Interviewer: The target is a DUF3037 family protein from Actinomycetes, possibly a single domain of it: MSTLAYQYVVLRAVPRIEREEFVNIAVVLHCKESNYLALRSGPWRERVLALDPAADTGAIARSLEGVAQVCAPPDGHFASEMTTSERFGWLAAPRSVVVQPGPAHGGTTADPVAQLTALCSEYVDVPRDS

The starting antibody Fv, numbered sequentially along its heavy (H:) and light (L:) chains, is: VH: EVQLEESGPELVKPGASVKISCKASGYSITTSFMNWLRQKPGQGLEWIGWVYKNKARYNEKFKDKATLTADTSSSIVYMHLSSLTSDDNAVYFCTRRTLDIWFDYWGEGTLLTVSS VL: DILMTQTPLSLPVSLGDQASISCRSSQSLQYPAGIYFLEWYLQKPGQSPTLLIYKVSNRFSGVPDRFSGSGSGTDFTLKISRVEAEDLGVYYCFQGTHLPGTFGAGTKLEVK

Modelled complex:
């Protein structure tokens, strides 16, 4: 049984920062031992627009792409010389912007990719039968 | 809440060195860069460099003047300024860089006065 | 180094007026994925600067919606729809796309 330790944050869209209302939109998971750092998002646009019809969904999408680039930086990106641990720390740092991390959490898993999928399903996907 | 607390004003003689500090609270300094900026009296702002753990990056203009270090256990970053002259008279700010924003939170500034 | 040219350098207004401040960079500030590290700051007398706008058009937490930013490439604008007394001070644009990060010379917004 694997004992790979991992940590993660749930990313939140905050369309109007002053109102402190948010919708979960993605999960970022880090596993140091396997050098794994990845983002998984779910469907968020309709829920964000239901919360705030004037929300700038383009800004949210660009911010998620910025997060994705920190997870897997292209050449010349400011994060390209950082370790996966350092990059996760940056993604998890509290900040007052339109896409914000929640609290960091941890656990152990045999498969970080499957764990990220499961966490994204739990936090971001909307249950169909409620 | 994020707070950056700079050390107090400094009055020094030409040729001396000074070490300015910035204490961070409300986050871990291992999760962001700490910038230092200079603002001479009545003038605009200049980026000096950033520090991250045991690494620093400098504006080439300041690489022979400033040395940036961090003590992660105390959550304090430092800027050492050497060979001081009246050209170094300024307010010096520490500021936090995140993935989205270069300067989201600012210290109050440290006034440095170099006089004989 | 990237030159950031602000215009005007001084902007006298009456309270309640609309104000517009321009910032132009010597090179494109586009970063991959259409991202721009272009920011606007306000410095009130005797105070540290405070962030108004990041990534061209996003208002920072607590910034009133009378502030808006726009632009792309090399040309950027900060607008204030109705100037209030608390808005007076010096406005700086900043680019962080290219190292070293550089500021404009500032625009002093003042009552005429």

Designer: Every structure here, and every gain, loss or tie, is a computational estimate rather than a measurement.

Interviewer: What would you expect H:Y27->S/H:F33->V to do to the strength of binding?

Designer: Probably weaken it. Both sit in CDR-H1, where H:Y27 has no stable contact with the target and H:F33 rests against the target's W90. Valine could leave that tryptophan poorly covered, but the candidate cannot be placed reliably, and neither mutation can be blamed alone. The starting design remains the incumbent.

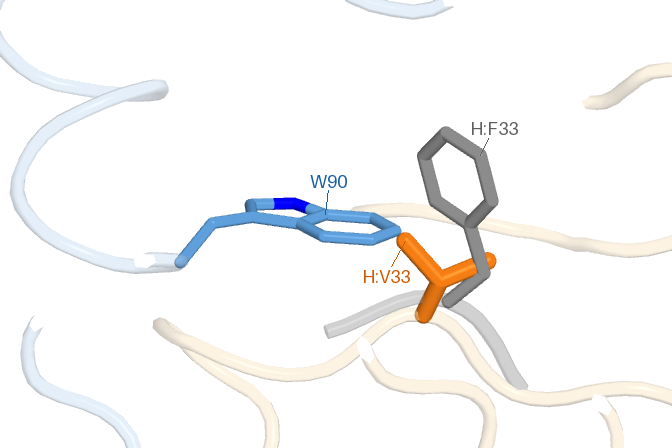
H:F33->V beside target W90, overlaid on the earlier pose, with the old side chain gray, the new one orange and target residues blue. Here and below, any dashes link polar atoms that lie close in one sampled model; the description keeps to bonds found in a majority of the models.

Interviewer: What is the net effect when the incumbent takes L:G34->R?

Designer: A predicted net loss. This CDR-L1 glycine only grazes target R62. Arginine might bring unwelcome positive charge near R62, or the loop may need glycine's flexibility. With no trustworthy pose, both are guesses, and the glycine stays.

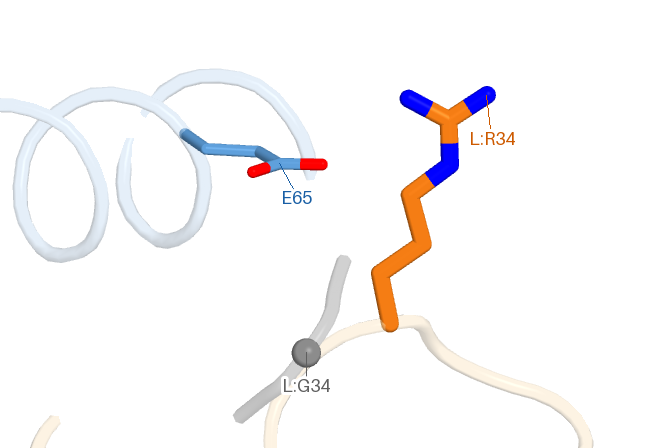
L:G34->R with target E65.

Interviewer: Tell me what L:A33->L does to affinity.

Designer: It lowers the predicted affinity, so we drop it. The alanine, also in CDR-L1, lies against target E65. The leucine candidate's placement is uncertain, but a larger greasy group plausibly makes a poor neighbor for a carboxylate.

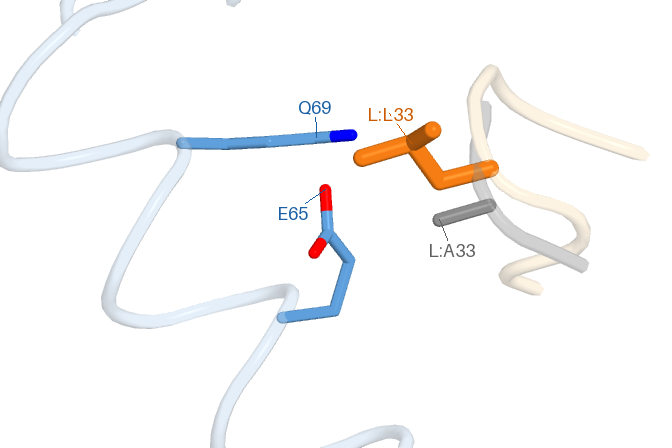
L:A33->L overlaid on the earlier pose, with target E65 and Q69.

Interviewer: Give me a call on H:T31->S/L:F60->W: keep, cut, or indifferent?

Designer: Cut; predicted binding worsens. H:T31 in CDR-H1 nestles against target G89 and A93, while L:F60 in CDR-L2 just brushes target S96. One mutation removes a methyl group and the other enlarges a ring. No dependable pose emerges, and either could be responsible.

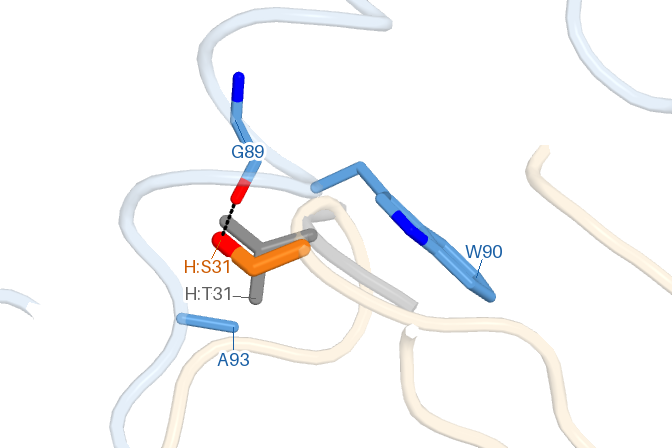
H:T31->S with target G89, W90 and A93.

Interviewer: What do you expect from H:R57->K?

Designer: Probably stronger binding, and this candidate becomes the incumbent. The mutation keeps the positive charge in CDR-H2 while swapping a guanidinium for a smaller amine. Neither residue touches the target consistently in this comparison, so the contacts leave the gain unexplained.

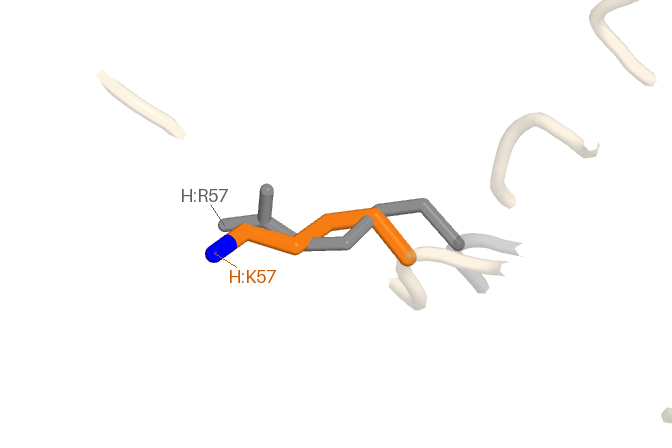
H:R57->K, with no target residue near enough to be drawn.

Interviewer: And the net effect of L:A33->R on that incumbent?

Designer: A predicted net gain, and it is carried forward. In the incumbent's model, the alanine touches target Q69. Arginine keeps that contact, extends along target E65 and forms a salt bridge with it. Since leucine fared worse here, I infer that complementary charge matters more than added bulk.

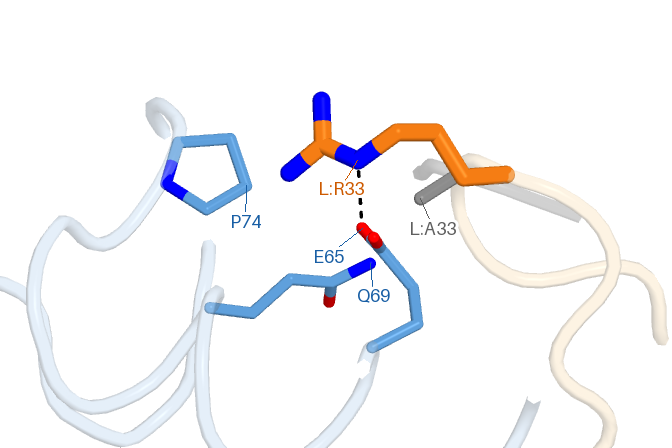
L:A33->R with target E65, Q69 and P74.

Interviewer: What does H:Y52->Q do to affinity?

Designer: It lowers it sharply in the prediction. This CDR-H2 tyrosine lies across target M82, E86 and W90. With glutamine the antibody shifts position, and the new side chain merely skims target Y36. H:K53 also loses its packing against target E86, and H:L99 comes away from target W90 and L91. The broad ring seems to anchor the arrangement in a way a flexible amide cannot, so tyrosine stays.

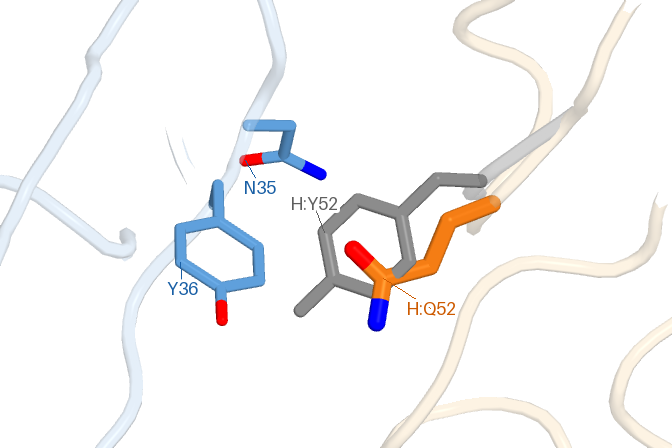
H:Y52->Q with target N35 and Y36, the old binder overlaid on the new pose.

Interviewer: Keep, cut, or indifferent on H:T31->S/H:F33->L?

Designer: Cut; predicted binding is much worse. Where threonine sits firmly against target G89, serine makes only glancing contact with G89, W90 and A93. Leucine retains the phenylalanine's contacts with target F78 and W90 but gives up M82.

Elsewhere, H:K55 gains a salt bridge to target E86 and a hydrogen bond to the backbone of E81. Against that, H:K53 no longer leans on E86, and hydrogen bonds disappear from H:R96 to the target's P94 backbone and from H:Y105 to target S96. Both smaller side chains may loosen the fit, and this candidate cannot separate them.

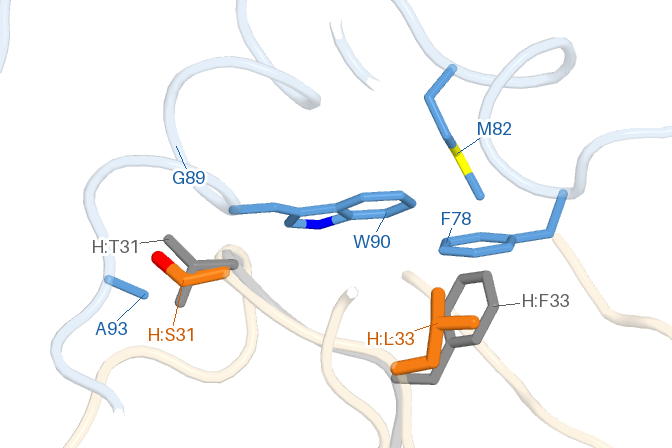
H:T31->S/H:F33->L with target F78, M82, G89, W90 and A93.

Interviewer: What would H:S32->D do to the strength of binding?

Designer: Probably weaken it a great deal, so the incumbent stands. This CDR-H1 serine sits at the edge of target W90, in light contact. Aspartate may force a charge against a nonpolar surface, where shedding water is costly. That is an inference, as the model settles on no clear binding position.

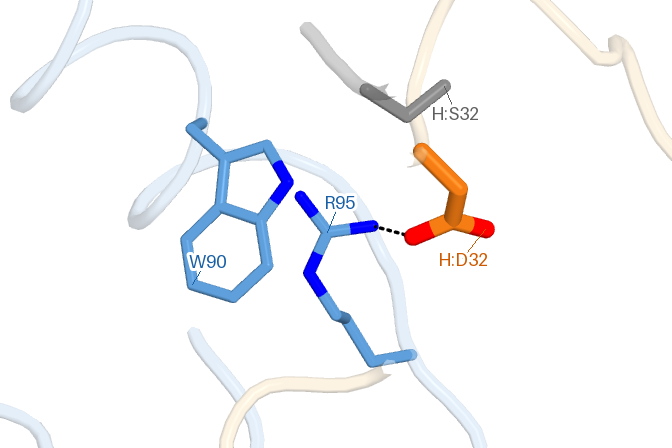
H:S32->D with target W90 and R95.

Interviewer: What is the net effect of H:F33->L/H:L99->V?

Designer: A predicted net gain, making this the new incumbent. H:L33 again holds target F78 and W90 without M82. In CDR-H3, valine keeps the old leucine's contacts with target W90, L91 and R95, and adds V70. Meanwhile H:W50 picks up target M82, H:T31 meets target A93, and H:K55 hydrogen-bonds to the target's E81 backbone. The H:R96 and H:Y105 hydrogen bonds are lost, as is the contact between L:F60 and target S96.

Smaller hydrophobic residues may let the loops settle more snugly around W90, but the credit belongs to the pair. Evidently H:L33 is acceptable in the right company.

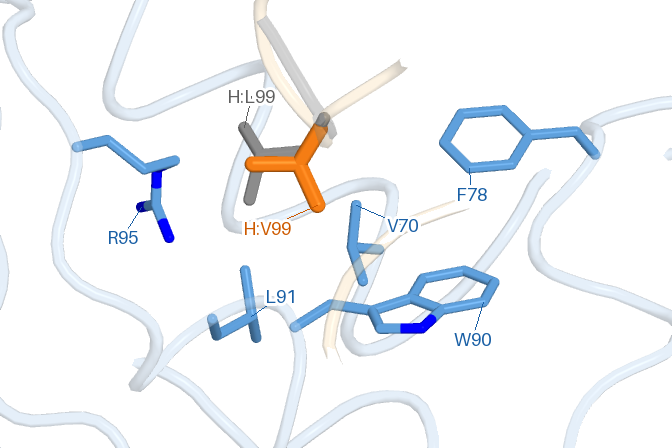
H:L99->V with target V70, F78, W90, L91 and R95.

Interviewer: Tell me what H:R97->W does to affinity.

Designer: It lowers the computed affinity, and we leave it out. This CDR-H3 arginine rests on target F78. Tryptophan touches both F78 and W90, while H:W50 gains contact with F78 and H:D100 hydrogen-bonds to target S63. Those additions do not account for a loss. Perhaps arginine's positive charge suits the aromatic ring, or helps shape its own loop.

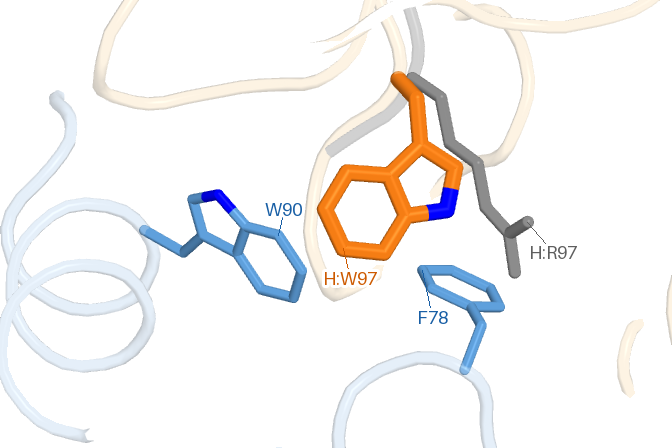
H:R97->W with target F78 and W90.

Interviewer: Your call on H:R97->N?

Designer: Cut; predicted binding falls steeply. Asparagine is neutral and may be too short to reach target F78 as arginine does, though its pose is too uncertain to check. Both replacements remove the charge, and the one that demonstrably keeps the modelled F78 contact suffers less. That suggests reach and charge each contribute.

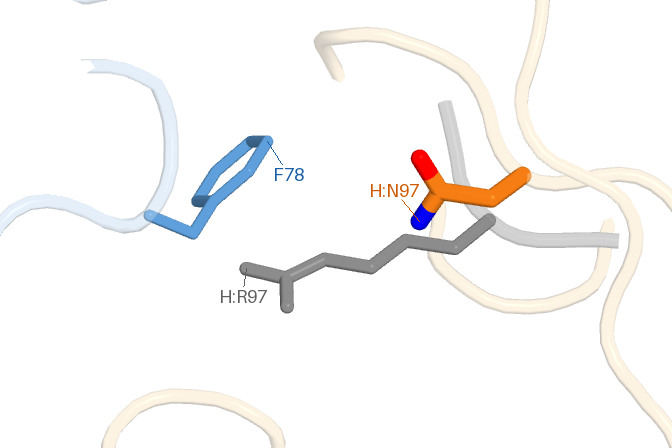
H:R97->N with target F78.

Interviewer: What would you expect of H:T31->S/H:R97->W?

Designer: Probably much weaker binding, so the incumbent holds. Tryptophan again contacts target F78 and W90. Serine trades threonine's close fit against target G89 and A93 for faint contact with those and W90. Because H:R97->W alone costs less, the extra penalty points to H:T31->S, at least in this background. Threonine's methyl group likely fills the space beside those small target residues.

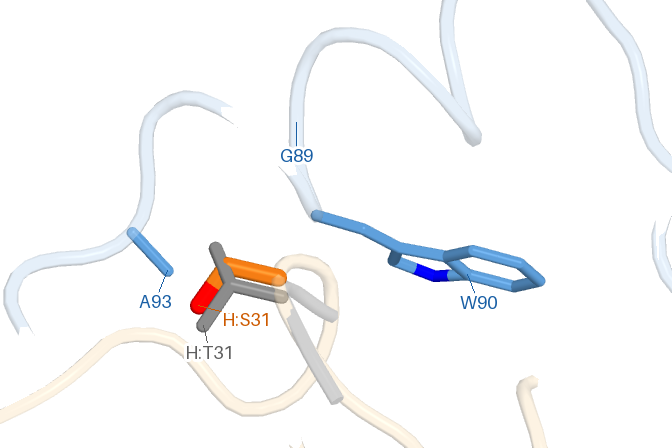
H:T31->S with target G89, W90 and A93.

Interviewer: What is the net effect of H:D100->A?

Designer: A large predicted loss, so aspartate stays. From CDR-H3 it forms a salt bridge with target R95 and sits against target V97. Alanine cannot supply that charge, which is the likeliest explanation, although the candidate yields no credible pose to inspect.

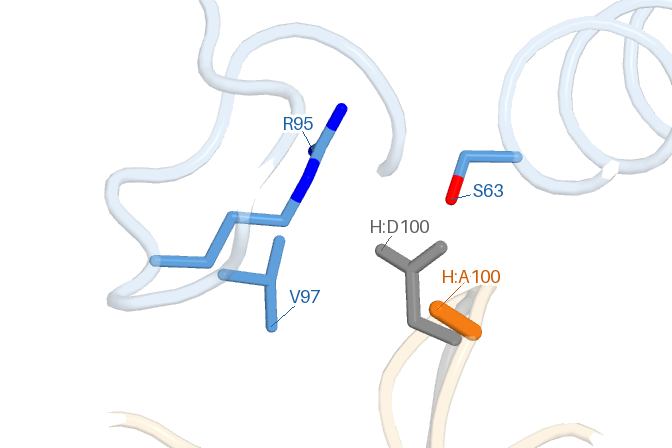
H:D100->A with target S63, R95 and V97.

Interviewer: Which design comes out best overall?

Designer: The one carrying H:F33->L/H:R57->K/H:L99->V/L:A33->R. It is predicted to bind far better than the start, and its interface is modelled with confidence. In this model H:K57 also forms a salt bridge with target E81, a contact unseen when the mutation first appears.

Its sequences are: VH: EVQLEESGPELVKPGASVKISCKASGYSITTSLMNWLRQKPGQGLEWIGWVYKNKAKYNEKFKDKATLTADTSSSIVYMHLSSLTSDDNAVYFCTRRTVDIWFDYWGEGTLLTVSS VL: DILMTQTPLSLPVSLGDQASISCRSSQSLQYPRGIYFLEWYLQKPGQSPTLLIYKVSNRFSGVPDRFSGSGSGTDFTLKISRVEAEDLGVYYCFQGTHLPGTFGAGTKLEVK

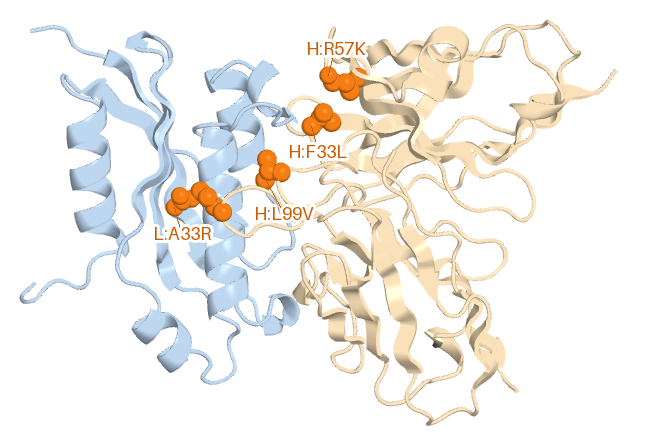
The whole final complex, with the target pale blue, the binder pale orange and side chains that differ from the start as orange spheres.

Interviewer: So what does this target want from a binder?

Designer: The predictions favor a close, largely hydrophobic fit around target W90 and its neighbors F78, M82 and L91. That means an aromatic ring at H:Y52, medium aliphatic side chains paired at H:L33 and H:V99, threonine at H:T31 beside target G89 and A93, and a long, positive H:R97 against F78.

Around that core they favor matched charges: H:D100 for target R95, L:R33 for target E65, H:K53 and H:K55 for target E86, and H:K57 for target E81. L:Y31 meets target Q69, P74 and H77, and L:Y54 meets target V97 and V98, though no candidate varies those tyrosines or the lysines facing E86.

They disfavor removing the ring at H:Y52 or the charge at H:D100, replacing H:R97 with tryptophan or asparagine, trimming H:T31 to serine, putting aspartate at H:S32 or arginine at L:G34, and offering E65 a leucine. Extra contacts alone do not ensure better predicted binding; each side chain has to suit the surface it faces.